# Editing a minibinder against a bacterial response regulatory domain

The target is a bacterial response regulatory domain-containing protein, possibly just one domain of it.

Target sequence: MLGEPPTGYLPCPAFLMRLYEGGVCMKTNRVLIVSDSPNRRNFLEHHVKCHGLAPIWYPNIMSAKKAIKSDPFSMVAVDLSLPVEPKLTLVRETYHYQPDAEVITIEKEEYLKNTGALSSFSSVVSIGSIESFPDKLDAY

Starting binder sequence: QRMSSEEKREMFELIYELYLQGGPDAAIEVLERLEAASSPSYREFFRWVRRLTEEVREERRRAAQ

A model of the two together, with the target as the first chain:
């Protein structure tokens, strides 16, 4: 256990953990947002806040990789425009350091139209990309 | 039945190794078979990973032109 919890992390005092069923700790309310677009950042942050969660923003994947190694997150949302191959490495590292976090990648709508995925209900693939982000927050 | 966090990590690592060894096409081929053979929650995970890998393939194609 690290010393003090980060801002936006609700602490789980040891005695409260003993009162609840084993292995269950209150999850952090921090949501990592990775985006190089001010408009999409504002959209994503707005919806995270509307869901009562604390958005933590970084402009690039390298900064996000550093953050997932040092701070807890319940969700990692990766915006489109970012380089795609580094997105794979961020997902890999997130599963390693934050295994309970949900990872969401925002994708371009044109790919979804070509595969018929627009009828998907529980997919992590976003329909219309950023506009489906609030639905992902509702699922979690 | 939902995939556990441990299963997601393990499956992603295996697929990532295929990607490193044989590139995006090799990983996509395996992912398509996994999607076809899996229960709905596992299929959803593999479909997501396949979509990411297809985007990498497209990015590489554009960079090669």
């Amino acid at each position: 256990m690290l010393g003090e919890p980060p801002t936006g992390y609700l602490p789980c005092p040891a005695f409260l953990m003993r009162l609840y069923e084993g292995g269950v700790c209150m999850k952090t309310n921090r949501v990592l947002i990775v985006s190089d677009s001010p408009n999409r950042r504002n959209f994503l942050e707005h919806h995270v806040k509307c869901h009562g969660l604390a958005p933590i923003w970084y402009p690039n994947i390298m900064s996000a990789k550093k953050a997932i190694k040092s701070d807890p997150f319940s969700m990692v949302a990766v915006d489109l425009s970012l380089p795609v191959e580094p997105k794979l490495t961020l997902v890999r590292e997130t599963y390693h350091y934050q295994p309970d976090a949900e990872v969401i990648t925002i994708e371009k709508e044109e790919y979804l139209k070509n595969t018929g995925a627009l009828s998907s209900f529980s997919s992590v693939v976003s329909i219309g990309s950023i506009e489906s982000f609030p639905d992902k927050l509702d699922a979690y | 039945q939902r995939m556990s966090s441990e299963e997601k990590r393990e499956m992603f690592e295996l697929i990532y190794e295929l990607y490193l060894q044989g590139g995006p096409d090799a990983a996509i081929e395996v992912l398509e078979r996994l999607e076809a053979a899996s229960s709905p929650s596992y299929r959803e995970f593999f479909r997501w990973v396949r979509r990411l890998t297809e985007e990498v393939r497209e990015e590489r194609r554009r960079a090669a032109q």

Every structure and binding effect here is predicted, and none has been measured.

## Round 1: S5L, R9L, R51S and L52F

Are these four edits predicted to help or harm binding? They harm it badly, and the starting design remains the current lead.

In that design, the binder's Ser5 hydrogen-bonds to the target's Pro99 backbone and Asp100, and its Arg9 rests on the target's Tyr95. Binder Arg51 reaches target Tyr111 and Thr115, while binder Leu52 sits against target Leu88 and Thr105. The variant has no reliable placement, so blame cannot be divided.

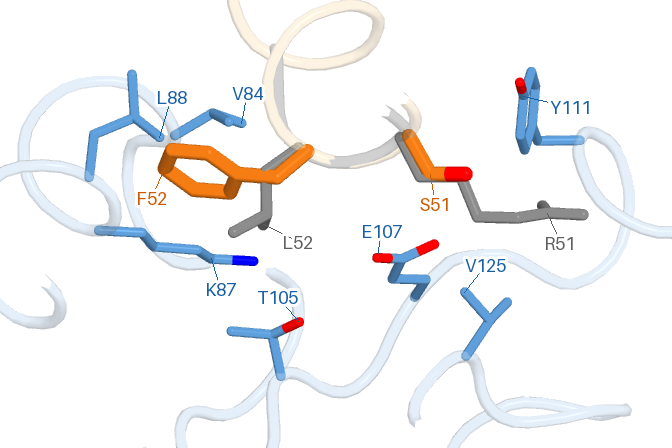
L52F and R51S are overlaid on the earlier pose near target Leu88, Thr105 and Tyr111, with old side chains gray, new ones orange and target residues blue. Only one of the repeated predictions is pictured each time, with dashes for its possible hydrogen bonds; the description keeps to bonds found in a majority of the models.

## Round 2: E13L, E44D and E59K

Would this variant be expected to outcompete the current lead? No, it would plausibly lose by a wide margin.

Leucine cannot keep binder Glu13's salt bridge with the target's Arg92. E44D shortens a side chain touching target Ser122, and E59K reverses a charge that hydrogen-bonds to the target backbone at Val84 and Glu85. Any of these might explain why no convincing complex forms.

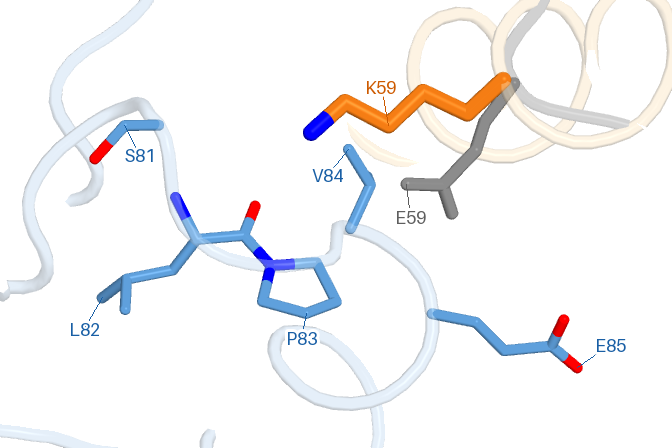
E59K is overlaid on the earlier pose beside target Val84 and Glu85.

## Round 3: K8A, Y16L, E44A and L52F

Does the modelled binder become less sticky with these edits? Yes, much less.

Three side chains shrink: Lys8 from the target's Tyr95, Tyr16 from its Thr89 and Arg92, and Glu44 from its Ser122. Binder position 52 again grows a ring. Lost packing and crowding are both possible, but the pose is too uncertain to tell.

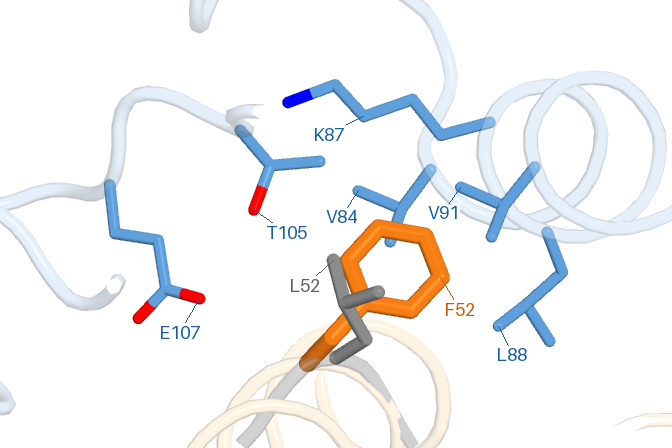
L52F is overlaid on the earlier pose near target Leu88, Val91 and Thr105.

## Round 4: E13I, Y19R, E44P and F45H

Do these edits push predicted affinity up or down? Far down, with no dependable pose.

The binder again gives up its bridge to target Arg92, along with the Tyr19 ring that contacts target Glu85 and Leu88. Its Phe45, which lies against target Tyr95, becomes more polar. Proline next door may also disturb the binder's third helix.

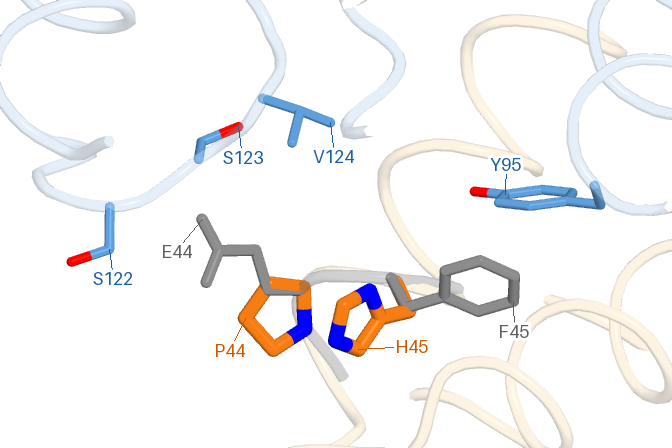
E44P and F45H are overlaid on the earlier pose near target Tyr95 and Ser122.

## Round 5: E44A, W48F and E54I

Is this variant predicted to bind more strongly? No, it appears far weaker and finds no clear position.

Binder Trp48 nestles among the target's Val91, Tyr95, Val103, Thr105 and Val124, and hydrogen-bonds to Thr105. Phenylalanine cannot make that bond, nor can isoleucine keep binder Glu54's bond to target Tyr111. With Glu44 also trimmed, no edit is judged alone.

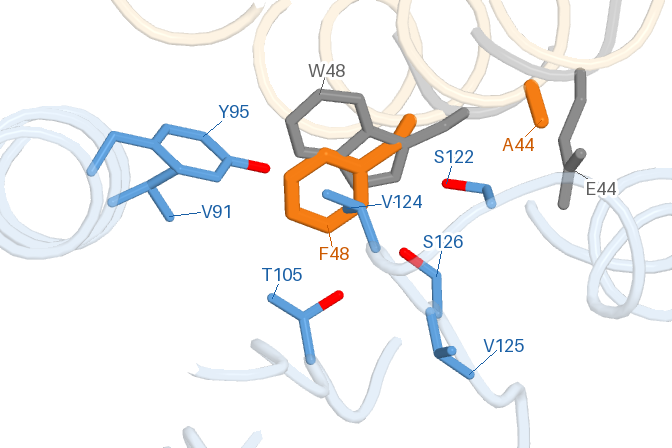
W48F and E44A are shown with target Val91, Tyr95, Thr105 and Ser122.

## Round 6: R51T, L52E and E55Q

How do these edits change predicted binding? They erode it severely, leaving no trustworthy pose.

E55Q removes a binder charge close to the target's like-charged Glu107, which seems attractive. However, L52E puts a new one against the target's greasy Leu88, where shedding water would be costly. Threonine also lacks binder Arg51's reach toward target Tyr111 and Thr115.

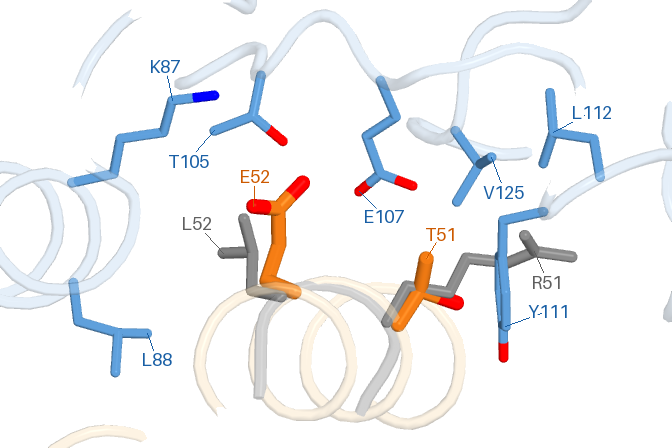
R51T and L52E are overlaid on the earlier pose near target Leu88, Glu107 and Tyr111.

## Round 7: F12H, E44D, R50K and E54M

Does this set help or harm in the prediction? It harms greatly, and the binder's placement becomes uncertain.

Binder Phe12 covers the target's Val91, Arg92 and Tyr95, a patch that may suit polar histidine poorly. Binder Arg50 only grazes target Tyr111, but E54M removes a hydrogen bond to that residue, and Glu44 is shortened again.

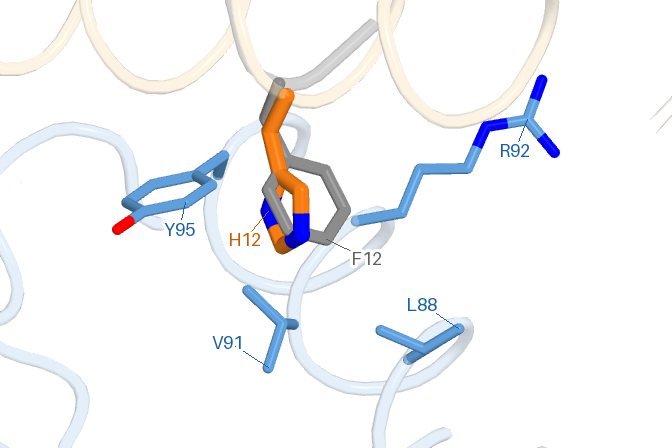
F12H is overlaid on the earlier pose among target Val91, Arg92 and Tyr95.

## Round 8: F12V, R47I, R51E and E54D

Would this variant displace the current lead in a predicted contest? No, it would plausibly lose heavily.

Valine stays nonpolar at binder position 12 but may be too short. The other edits alter binder side chains that hydrogen-bond to the target's Ser120, Thr115 and Tyr111, and R51E adds negative charge near its Glu107. No credible complex emerges to separate these possibilities.

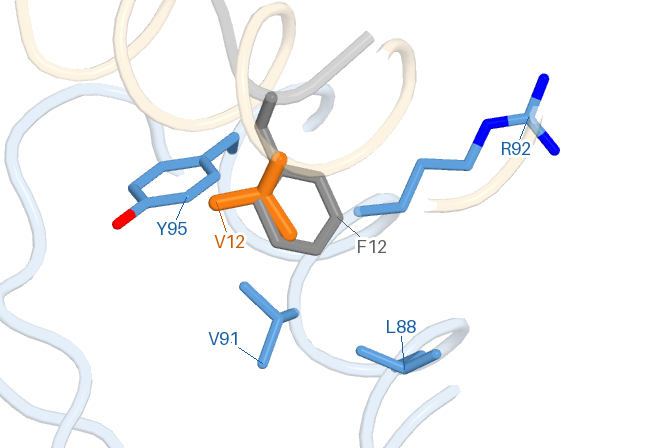
F12V is overlaid on the earlier pose among target Val91, Arg92 and Tyr95.

## Round 9: R47M, V56L and R62K

Is the binder predicted to become less sticky here? Yes, it does.

Binder Met47 merely brushes target Thr115, where arginine bonded to target Ser120. Binder Leu56 keeps valine's contacts with target Glu85 and Leu88 but loses Val84, and position 62 makes no lasting contact either way. The binder's Tyr19 and Glu44 lose packing too, so the larger leucine may be nudging the interface apart.

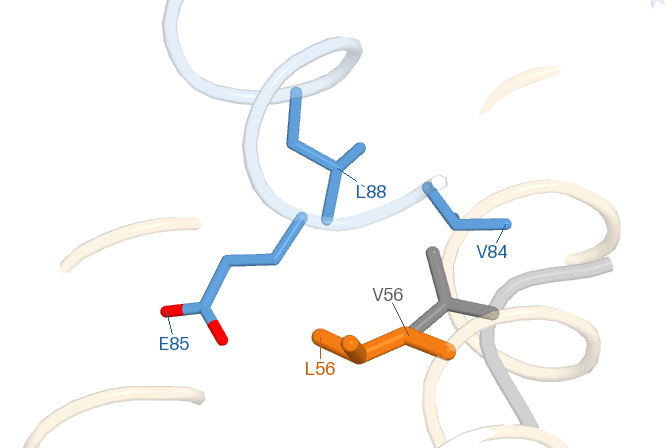
V56L is shown with target Val84, Glu85 and Leu88.

## Round 10: E44Q, R51H, E55W and E59I

Which way do these edits move computed affinity? Sharply down, with no settled pose.

Binder Glu55 and Glu59 both lean on the target's Val84. Tryptophan adds considerable bulk there, and isoleucine cannot hydrogen-bond to the target backbone. The binder's contacts with target Ser122 and Thr115 are altered as well, so the cause stays open.

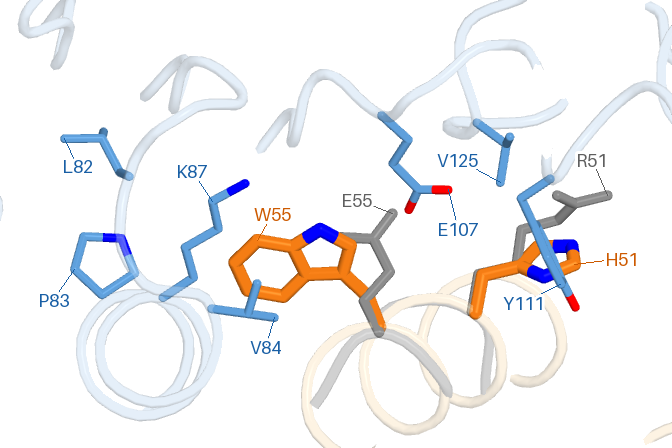
E55W and R51H are overlaid on the earlier pose near target Val84, Glu107 and Tyr111.

## Round 11: L52I

Is the L52I variant predicted to bind more strongly? No, it appears far weaker.

Isoleucine matches leucine in size and greasiness, yet the binder loses any reliable placement. It branches closer to the backbone and is less favorable in a helix. The spot beside target Leu88 and Thr105 therefore seems sensitive to shape, consistent with the losses of variants carrying phenylalanine or glutamate there.

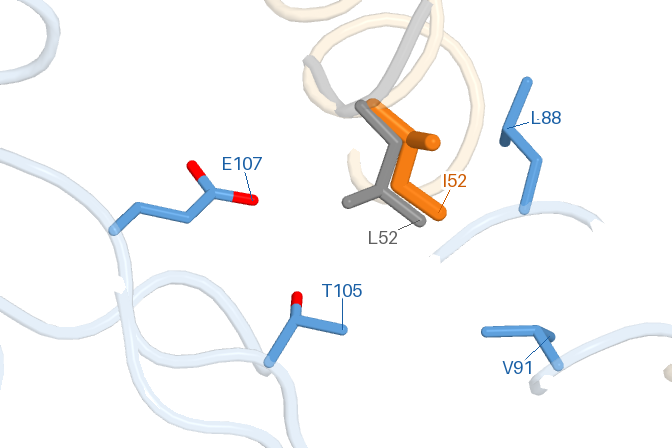
L52I is overlaid on the earlier pose near target Leu88, Val91 and Thr105.

## Round 12: S5G

What does S5G do to predicted binding? It boosts it, and this variant becomes the current lead.

Glycine gives up serine's hydrogen bonds and only skims target Pro99. Elsewhere, binder Phe12 gains target Leu88, and binder Arg51 gains a salt bridge with target Glu107 and a hydrogen bond to Ser126. Binder Glu44 and Leu52 lose contact with target Ser122 and Thr105, respectively. Removing the side chain may let the binder settle more comfortably.

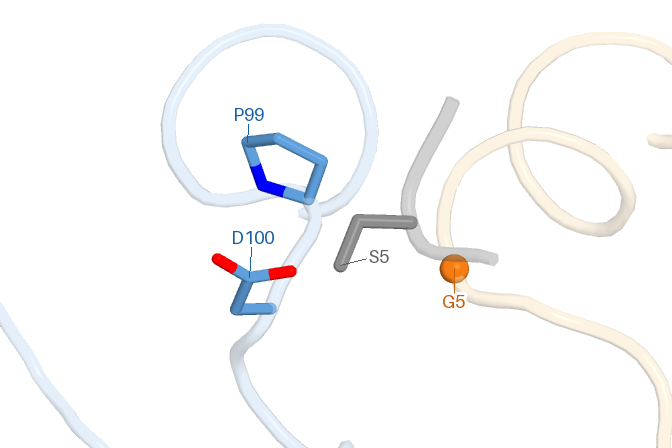
S5G is shown beside target Pro99 and Asp100.

## Round 13: K8L, F12D and F45L

Are these edits expected to help or harm? They harm a great deal, and no convincing pose remains.

All three binder positions touch the target's Tyr95, and two lose their aromatic rings. Aspartate also places a charge by the target's Leu88 and Val91, a likely liability, though it is not tested alone.

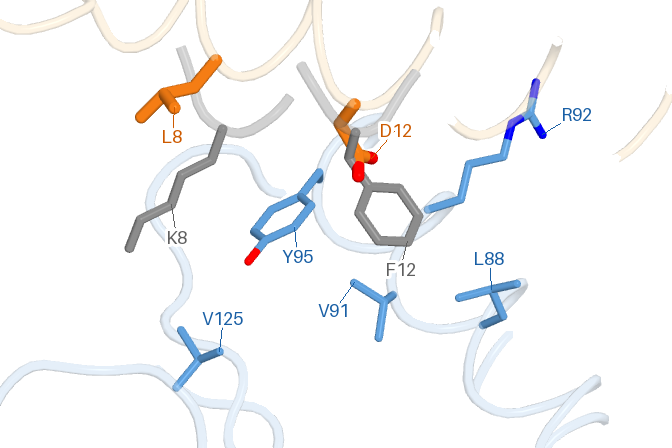
F12D and K8L are overlaid on the earlier pose near target Leu88, Val91 and Tyr95.

## Round 14: M3I, F12M and R47A

Would this variant be predicted to outcompete the current lead? Yes, plausibly it would, and all three edits carry forward.

Binder Met12 retains the target's Val91, Arg92 and Tyr95, though not Leu88. Being long and nonpolar, it may fit where histidine, valine and aspartate would not. Binder Ile3 and Ala47 make no persistent contact, and Arg47 had only fleeting ones by now. Binder Glu13 gains a hydrogen bond to target His96, but Arg51 loses its new bonds and Trp48 loses target Val125. The contacts do not clearly explain the gain.

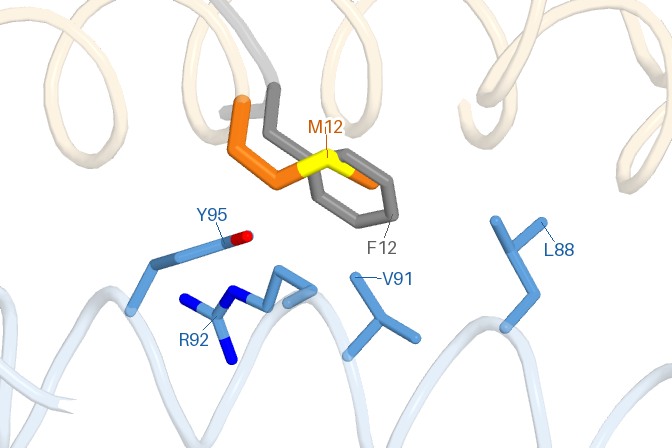
F12M is shown among target Leu88, Val91, Arg92 and Tyr95.

## Round 15: R2Y, E55M and R60N

Do these edits leave the modelled binder less sticky? Yes, far less, and its pose shifts.

Binder Met55 keeps target Val84 and Tyr111 and now packs against Glu107 without repelling it. However, two salt bridges vanish: binder Arg2 to target Glu102, and binder Arg60 to target Glu85. Their loss may outweigh any relief.

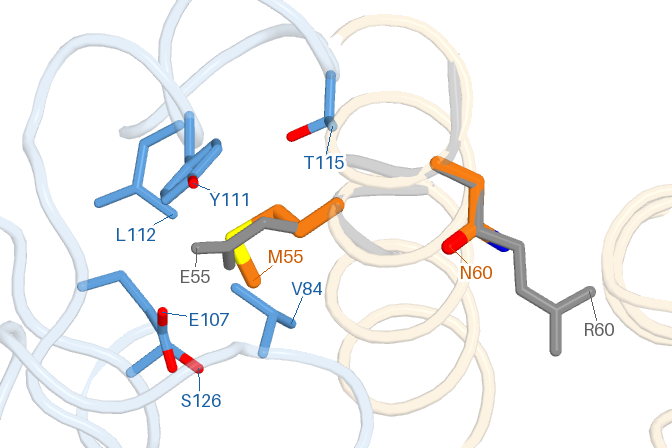
E55M and R60N are shown with target Val84, Glu107 and Tyr111, with the old binder overlaid on the new pose.

## Round 16: F45K

Does F45K send predicted affinity up or down? Steeply down, leaving no dependable complex.

Binder Phe45 presses against the target's Tyr95, and lysine replaces its flat, nonpolar face with a flexible, charged chain. This single edit suggests the ring matters, as do the losing combinations with histidine or leucine here.

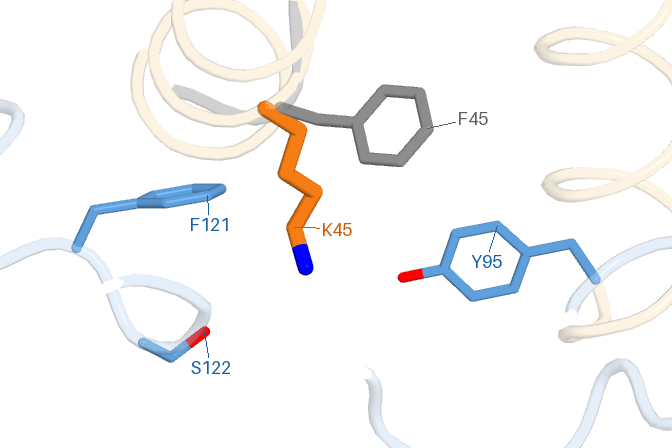
F45K is overlaid on the earlier pose near target Tyr95, Phe121 and Ser122.

## Round 17: I28V, W48F, R51F and E59D

Is this variant predicted to bind more strongly? Yes, it appears to, and it becomes the current lead.

Binder Arg51 had only grazed target Tyr111, whereas Phe51 packs against the target's Glu107, Tyr111, Leu112, Thr115 and Phe121. Binder Phe48 loses tryptophan's hydrogen bond and trades target Val91 and Tyr95 for Ser123 and Val124, keeping Val103 and Thr105. Binder Asp59 still touches target Val84 but without backbone bonds, and Val28 stays off the interface.

Elsewhere, binder Leu52 gains target Val91, Glu55 bridges to target Lys87, and Arg62 bonds to target Tyr111. Phe51's packing is a tempting explanation, but it is not isolated. W48F also appeared in losing round 5, so context seems important.

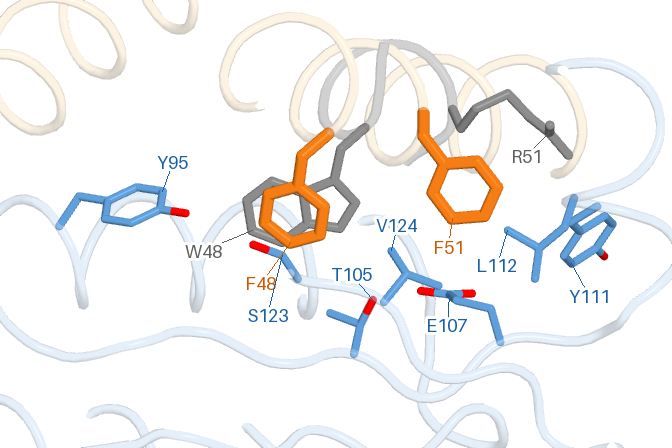
W48F and R51F are shown with target Thr105, Tyr111, Leu112 and Val124.

## Round 18: F45L, F48Y, F51L and D59E

How do these edits change the expected binding? They erode it greatly, so the current lead stays.

Binder Tyr48 hydrogen-bonds to target Thr105, Glu59 regains a bond to the target's Val84 backbone, and Leu45 still meets target Tyr95. But binder Leu51 keeps only Thr115 packing and a backbone bond to Tyr111 on the target. The links from binder Glu55 to target Lys87 and Arg62 to target Tyr111 also disappear. The added hydrogen bonds apparently cannot repay these losses.

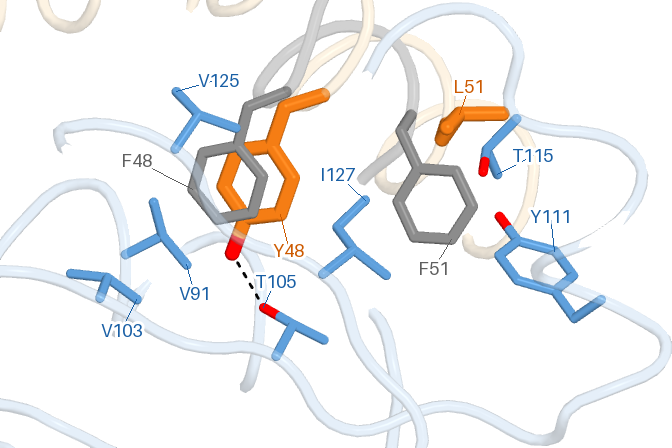
F48Y and F51L are shown with target Val103, Thr105, Tyr111 and Thr115.

## What this target wants

The best design comes from round 17 and is predicted to bind far better than the start. It carries M3I, S5G, F12M, I28V, R47A, W48F, R51F and E59D.

Final binder sequence: QRISGEEKREMMELIYELYLQGGPDAAVEVLERLEAASSPSYREFFAFVRFLTEEVREDRRRAAQ

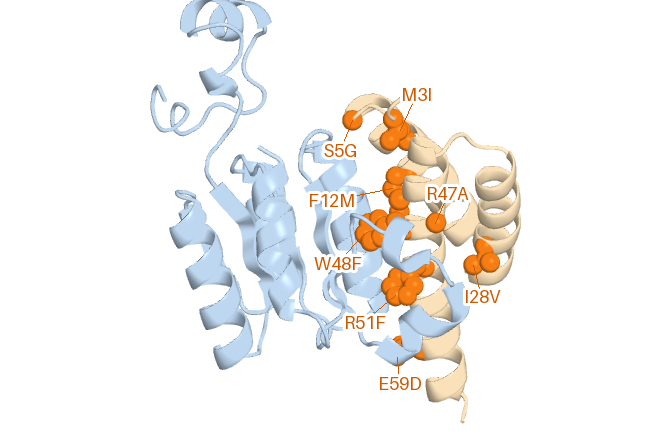
The final complex shows the target in pale blue and the binder in pale orange, with side chains that differ from the start as orange spheres.

The predictions favor a nonpolar center on the binder's third helix: Phe45 against target Tyr95, Phe48 over target Val103 and Thr105, and Phe51 against target Tyr111, Leu112 and Phe121. Binder Leu52 and Val56 complete it along the target's Val84 to Val91 stretch. On the first helix, they favor glycine at 5, a long nonpolar side chain at 12, and tyrosines at 16 and 19 facing target Arg92 and Glu85.

Around this center, the favored design pairs binder Glu13 with target Arg92, Glu55 with target Lys87, and Arg60 with target Glu85.

The clearest edits to avoid are L52I and F45K, each predicted to be very damaging alone. Polar or short residues at binder position 12 and broken salt bridges at 13 or 60 also look unfavorable, though that evidence comes only from combined edits.